Client: My target is a PepSY domain-containing protein from candidate division MSBL1: MAVENAREATQIARDFAEKDAGLVYSWVDSVKKKGNKWIVQVSGIMGNFMVKIDAKSGEVISYERVEQT

My starting antibody Fv is: VH: EVQLEQSGAELMKPGASVKISCKATGYTFTNHYIEWIKQRPGHSLEWIGEIYTGNGKPYYNEKVKGKVTFTADASSNTAYMQLSSLTSEDSAVYYCARRYNGSYYWGQGTTLTVSS VL: DIELTQSPATLSVTPGDSVSLSCRASQSVDDLLHWYQQKSHESPRLLIKYAFRLLSGIPSRFSGSGSGTDFTLSINSVETEDFGVYFCQQLLDTPETFGGGTKLDIK

Predicted complex (target, then binder):
Amino acid sequence: MAVENAREATQIARDFAEKDAGLVYSWVDSVKKKGNKWIVQVSGIMGNFMVKIDAKSGEVISYERVEQT
Amino acid sequence: EVQLEQSGAELMKPGASVKISCKATGYTFTNHYIEWIKQRPGHSLEWIGEIYTGNGKPYYNEKVKGKVTFTADASSNTAYMQLSSLTSEDSAVYYCARRYNGSYYWGQGTTLTVSS
Amino acid sequence: DIELTQSPATLSVTPGDSVSLSCRASQSVDDLLHWYQQKSHESPRLLIKYAFRLLSGIPSRFSGSGSGTDFTLSINSVETEDFGVYFCQQLLDTPETFGGGTKLDIK
């Protein structure tokens, strides 16, 4: 399913972080779109992640743990 | 099973218009992009544009501005591409395609031949 | 528009050879690059999504690597069924664009 706005992107990123990365009490730090890619930073008790989403398919392309400085 | 079935081959005269259909089965049609791609014999693939089925909004490659019109009909799960003012340069195979569930599905192609 | 340049244009090999096909983008496409195989009179078949993810059902002799501007499709020990044309596609920016293709021929 295509992702047309930031609200949809954040929902996908939060669902992914909670279900697949085990994040608890998650919240979104930032949402950015670069071309056909959404970039969402998600924080939680277990860490911080950057989640990349294909805007046309809704697929999580990749994610990576982000260290807090 | 996801399938994109395109309408059959077309033989057209210069100056005519043609409408190619792309019927989607095996998934929910709305809230997806349908891509349209042209391939002339012996050439690579050319992205013509796309339509978002959530709101019917089309996006066209600048190179085809004024040549093509995209529409979508949610009640029949069908996307359409209309080509106008046909010339021999429009002779090609036209594909519809879409991203779905981590895959990229292509229709079987529709051959358009424009000859005088 | 993001231009994709594939090289070589044609690659002639004997079954059993291992090969690498190149796709270079005129600007970064991050990891939004797909690889397709197209055989005569068929629609393209997706082999690899997002630079390196092999689709289910595609033989493991196929692999992808790279990110940004330089991408490679590798085939370890080419089989007779692998002959055809290979295309890359960038999906980061509109218009989405394709490379010119690499034809894999029998020597």

How does it sit?

Consultant: Numbering each chain sequentially, VH covers the target's N-terminus and reaches Asp54, Lys56 and Ser57. VL meets target Asn36, Lys37, Asp54, Lys56 and the stretch from Glu59 to Ile61. All structures and binding outcomes here are computed, with no experiment behind them.

Client: Does the VL leucine 91 to valine variant bind more or less avidly than the starting design?

Consultant: About equally, by prediction. Both residues hydrogen-bond to target Asn36 through the backbone, which probably explains the tolerance. The starting design remains our reference, the best so far.

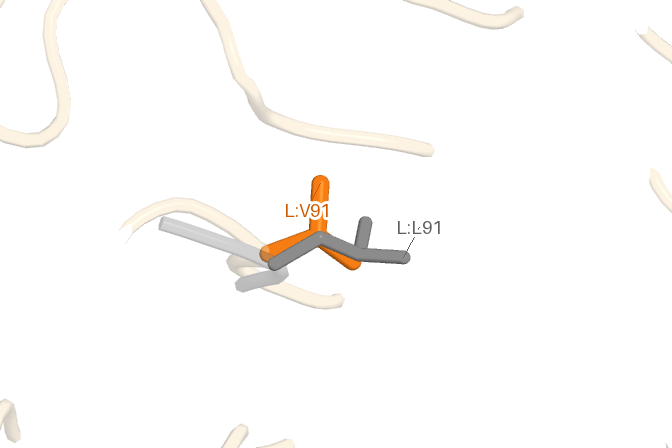
VL leucine 91 to valine, with the old side chain gray and the new orange; target residues, blue elsewhere, are too distant to draw. Throughout, dashed lines are the polar contacts of just the one model drawn; the text counts only contacts that most of the models share.

Client: With VL aspartate 30 to serine, is the complex more or less stable?

Consultant: Less stable, as modelled. Asp30 in CDR-L1 forms a salt bridge with target Lys37. Serine is polar but cannot supply that charge, and the variant has no reliable placement.

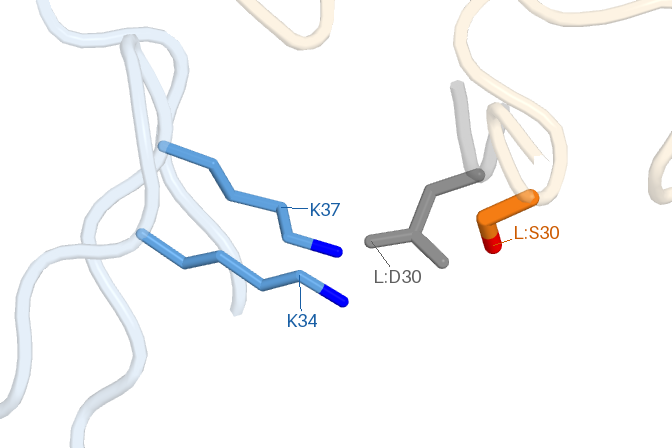
VL aspartate 30 to serine, overlaid on the reference pose near target Lys34 and Lys37.

Client: Does VL arginine 53 to phenylalanine leave binding better or worse?

Consultant: Predicted binding is worse. Arg53 in CDR-L2 pairs with target Glu59, hydrogen-bonds to the backbone of Val60 and Ile61, and rests against Ile61. The variant's pose is uncertain, but a phenyl ring could replace only the packing.

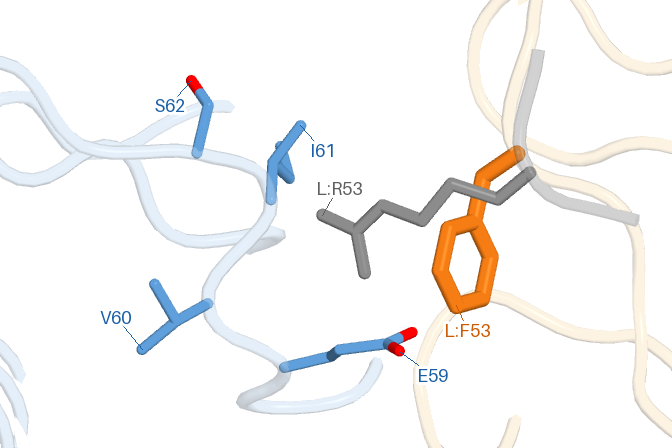
VL arginine 53 to phenylalanine, overlaid on the reference pose near target Glu59, Val60 and Ile61.

Client: Would binding suffer with VL aspartate 93 to glutamine?

Consultant: Yes, it is expected to, and no dependable pose emerges. Asp93 only grazes target Gly35 and Asn36, so its contacts don't explain the loss.

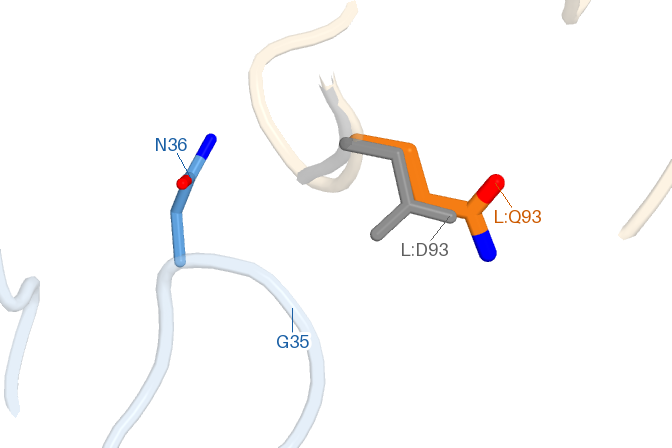
VL aspartate 93 to glutamine, with target Gly35 and Asn36.

Client: Is the VH arginine 99 to tryptophan variant more or less avid?

Consultant: Less avid, by prediction. Arg99 in CDR-H3 lies against target Lys56 and Ser57 and forms a salt bridge with Asp54. That bridge seems to outweigh any repulsion from Lys56, since neutral tryptophan leaves the docking unresolved.

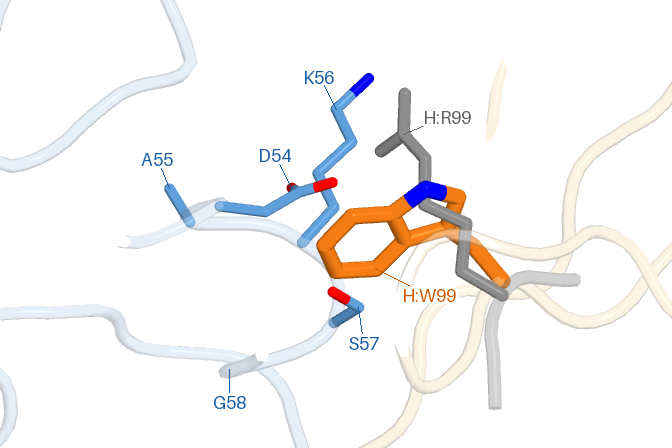
VH arginine 99 to tryptophan, overlaid on the reference pose near target Asp54, Lys56 and Ser57.

Client: What does VL glutamate 96 to glutamine do to the complex's stability?

Consultant: It lowers the computed stability and leaves the pose in doubt. Glu96 in CDR-L3 pairs with target Lys56. Glutamine has nearly the same shape, which points to the missing charge.

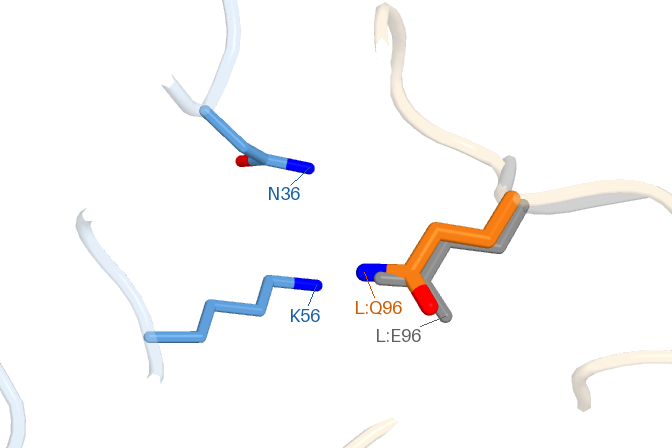
VL glutamate 96 to glutamine, overlaid on the reference pose near target Asn36 and Lys56.

Client: Is binding better or worse with VL tyrosine 50 to asparagine?

Consultant: Worse, as modelled, with no clear binding mode. Tyr50 in CDR-L2 hydrogen-bonds to target Asp54 and packs against Asp54, Glu59 and Ile61. Asparagine is probably too short to do both jobs.

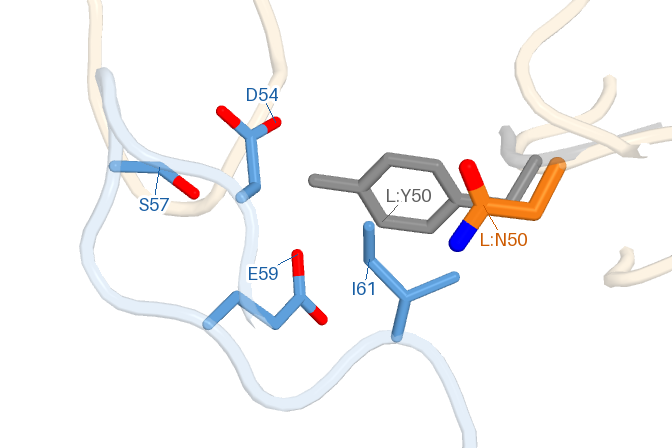
VL tyrosine 50 to asparagine, overlaid on the reference pose near target Asp54, Glu59 and Ile61.

Client: Would VL tyrosine 50 to histidine hurt binding?

Consultant: Yes, predicted binding suffers, and the placement is unreliable. Histidine offers a ring and a hydrogen-bond donor, but apparently lacks tyrosine's reach to target Asp54 or its breadth against Ile61.

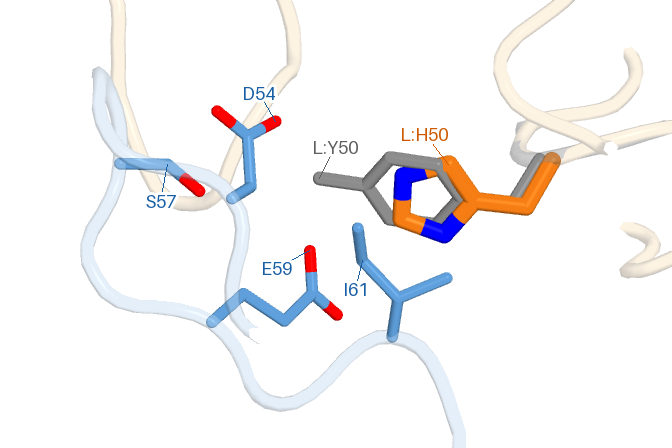
VL tyrosine 50 to histidine, overlaid on the reference pose near target Asp54, Glu59 and Ile61.

Client: Does VL leucine 91 to methionine bind more or less avidly?

Consultant: Less avidly, by prediction, without a settled pose. Methionine could make the same backbone bond to target Asn36, so that contact gives no explanation. As valine is tolerated, the site may prefer a compact, branched side chain.

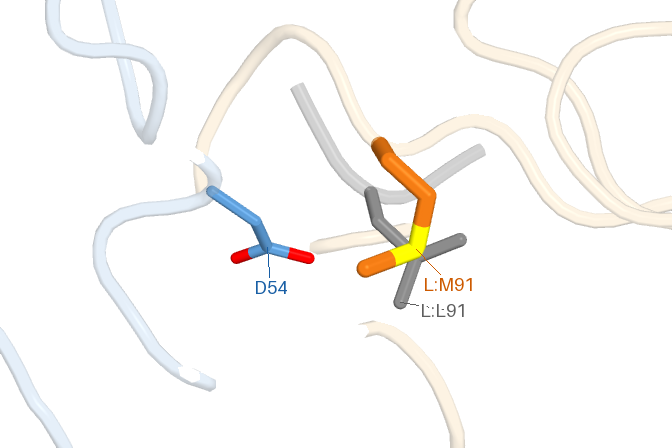
VL leucine 91 to methionine, overlaid on the reference pose near target Asp54.

Client: Is the complex more or less stable with VL aspartate 30 to isoleucine?

Consultant: Less stable, as computed, and its arrangement is unclear. A hydrocarbon side chain cannot replace the salt bridge to target Lys37.

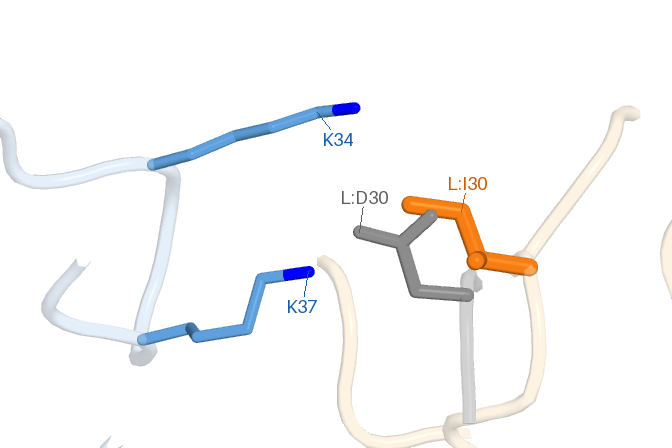
VL aspartate 30 to isoleucine, overlaid on the reference pose near target Lys34 and Lys37.

Client: Tell me whether the VH arginine 99 to proline variant holds the target better or worse than the reference.

Consultant: Worse, by prediction, with no trustworthy pose. Like tryptophan, proline gives up the charge that meets target Asp54, and it may also bend the loop.

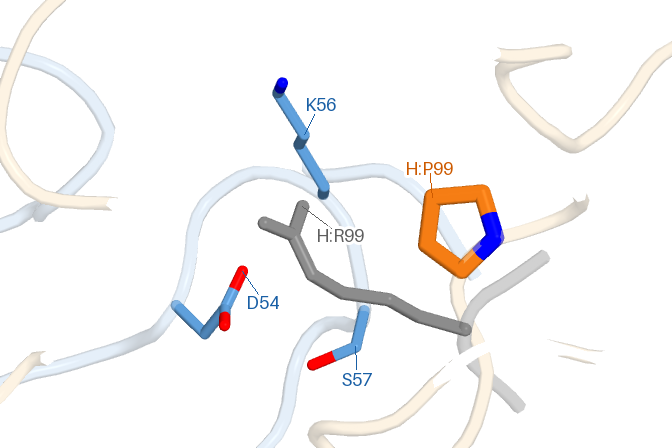
VH arginine 99 to proline, with target Asp54, Lys56 and Ser57.

Client: Would binding suffer from VL glutamate 96 to tryptophan?

Consultant: Yes, modelled binding weakens and the docking becomes uncertain. An aromatic ring can attract a lysine, but here it seems a poor substitute for the salt bridge to target Lys56.

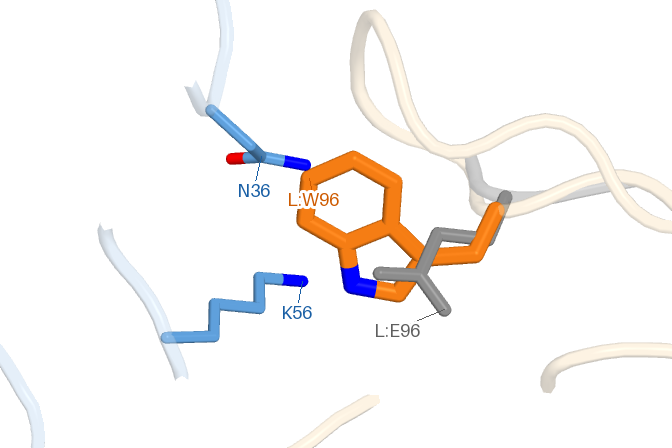
VL glutamate 96 to tryptophan, overlaid on the reference pose near target Asn36 and Lys56.

Client: How avid is the VL aspartate 30 to leucine variant beside the reference?

Consultant: Less avid, by prediction, and not convincingly placed. Leucine resembles aspartate in outline, but like serine and isoleucine it offers target Lys37 no charge, the likely common cause.

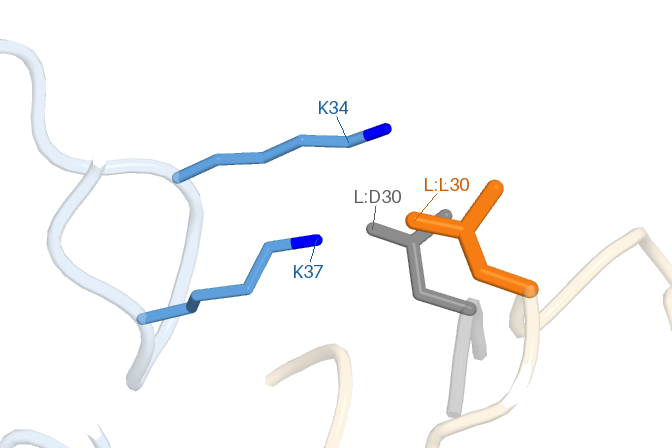
VL aspartate 30 to leucine, overlaid on the reference pose near target Lys34 and Lys37.

Client: Does VH asparagine 101 to proline make the complex more or less stable?

Consultant: More stable, as modelled, so this becomes the reference. Asn101 in CDR-H3 has no consistent target contact, whereas proline packs against target Ser57. VL also gains: Asp31 pairs with target Lys37, Leu32 touches target Asn36, and Glu96 hydrogen-bonds to that asparagine. Proline may stiffen the loop in a shape that seats both chains better.

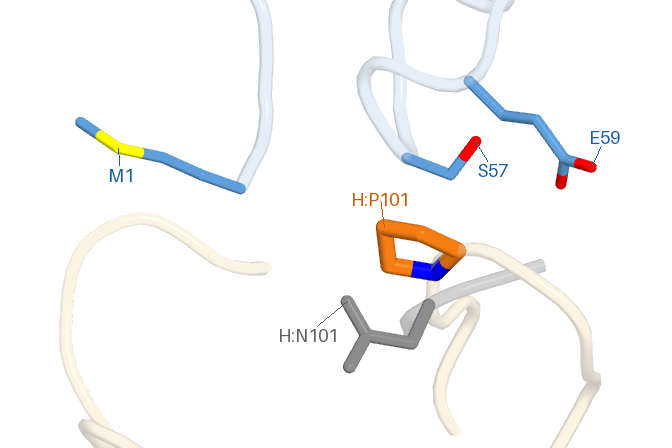
VH asparagine 101 to proline, with target Met1, Ser57 and Glu59.

Client: Is VH tyrosine 52 to asparagine better or worse than this reference?

Consultant: Worse in predicted binding, so tyrosine stays. Its ring in CDR-H2 lies against target Glu4, which asparagine only brushes. VL Tyr50 gains a hydrogen bond to target Ser57, but VH Asn31 loses its backbone bond to target Ala2, while VH His32 and Tyr33 lose packing on target Met1 and Lys56, respectively. The ring probably braces this whole edge.

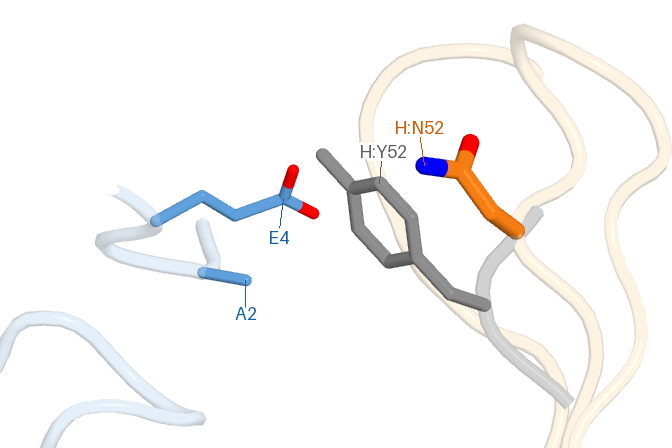
VH tyrosine 52 to asparagine, with target Ala2 and Glu4.

Client: Would binding suffer with VL threonine 94 to asparagine?

Consultant: No, it is predicted to improve, and the substitution joins VH Pro101 in the reference. Thr94 in CDR-L3 scarcely reaches target Lys56, while the longer asparagine hydrogen-bonds to both Asn36 and Lys56. VL Glu96 also packs against that lysine. These gains apparently outweigh losing the recently acquired VL Asp31 bridge and VL Leu32 contact.

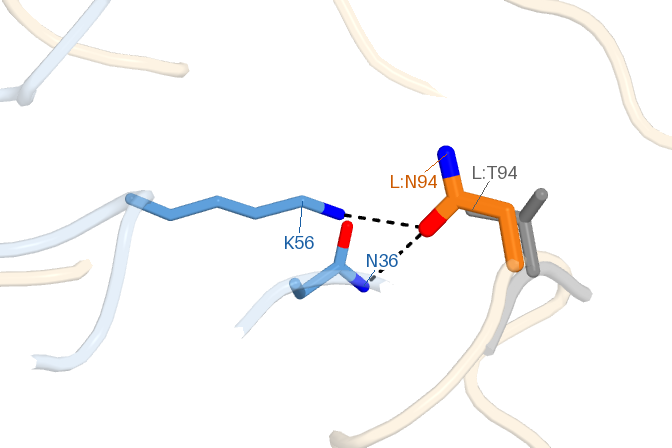
VL threonine 94 to asparagine, with target Asn36 and Lys56.

Client: Does the VH tyrosine 100 to glycine variant bind more or less avidly?

Consultant: More avidly, by prediction, so it is carried forward. Tyr100 in CDR-H3 only skims target Ser57, and glycine is similarly marginal against Ser57 and Glu59. However, VL Tyr50 gains a hydrogen bond to target Ser57. Removing the ring, or freeing the backbone beside Pro101, may let the surfaces settle together.

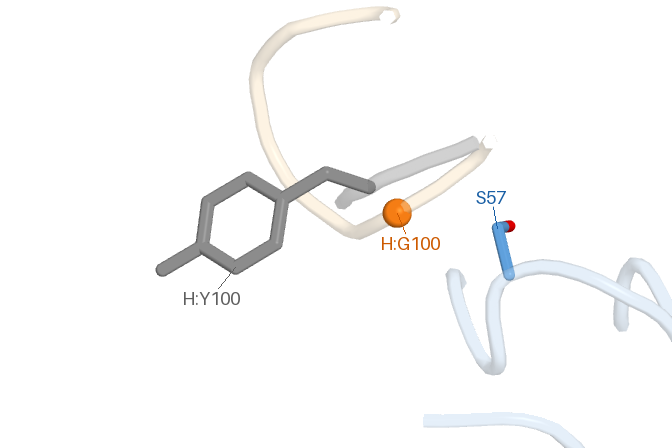
VH tyrosine 100 to glycine, with target Ser57.

Client: Which design is best overall?

Consultant: The one combining VH Gly100, VH Pro101 and VL Asn94. Its predicted binding is far better than the starting design's, though confidence in the interface is only moderate.

Its sequence is: VH: EVQLEQSGAELMKPGASVKISCKATGYTFTNHYIEWIKQRPGHSLEWIGEIYTGNGKPYYNEKVKGKVTFTADASSNTAYMQLSSLTSEDSAVYYCARRGPGSYYWGQGTTLTVSS VL: DIELTQSPATLSVTPGDSVSLSCRASQSVDDLLHWYQQKSHESPRLLIKYAFRLLSGIPSRFSGSGSGTDFTLSINSVETEDFGVYFCQQLLDNPETFGGGTKLDIK

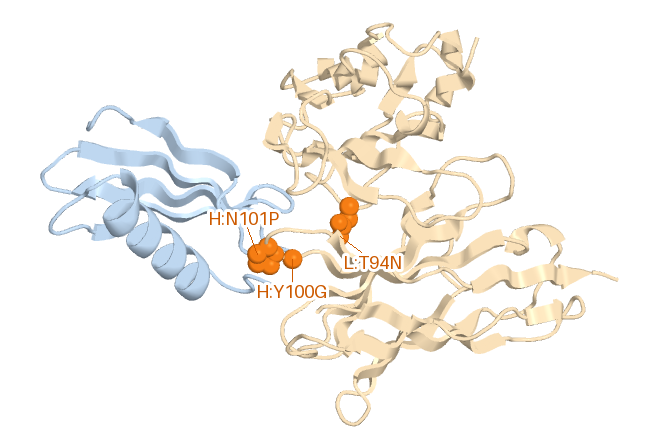
The final complex, with the target pale blue, the binder pale orange and the substituted side chains as orange spheres.

Client: What does this target want from a binder?

Consultant: The predictions favor matched charges: an acid at VL 30 for target Lys34 and Lys37, glutamate at VL 96 for Lys56, and arginine at VH 99 for Asp54. VH Glu50 and VL Lys49 also form salt bridges, though neither is varied here. Arginine suits VL 53, where it keeps its bonds to the target backbone even though its Glu59 bridge is absent from the final model.

They also favor tyrosine at VL 50 against target Asp54 and Ile61, and at VH 52 against the N-terminus. In CDR-L3, they favor leucine or valine at 91, aspartate at 93, and asparagine at 94 to link target Asn36 and Lys56. In CDR-H3, glycine and proline suit 100 and 101, beside target Ser57.

Avoid neutralizing the tested salt bridges, shrinking those two tyrosines, or putting methionine at VL 91. The predicted gains all come at positions that begin with little or no target contact, although VL 93 shows that such positions are not always free to change.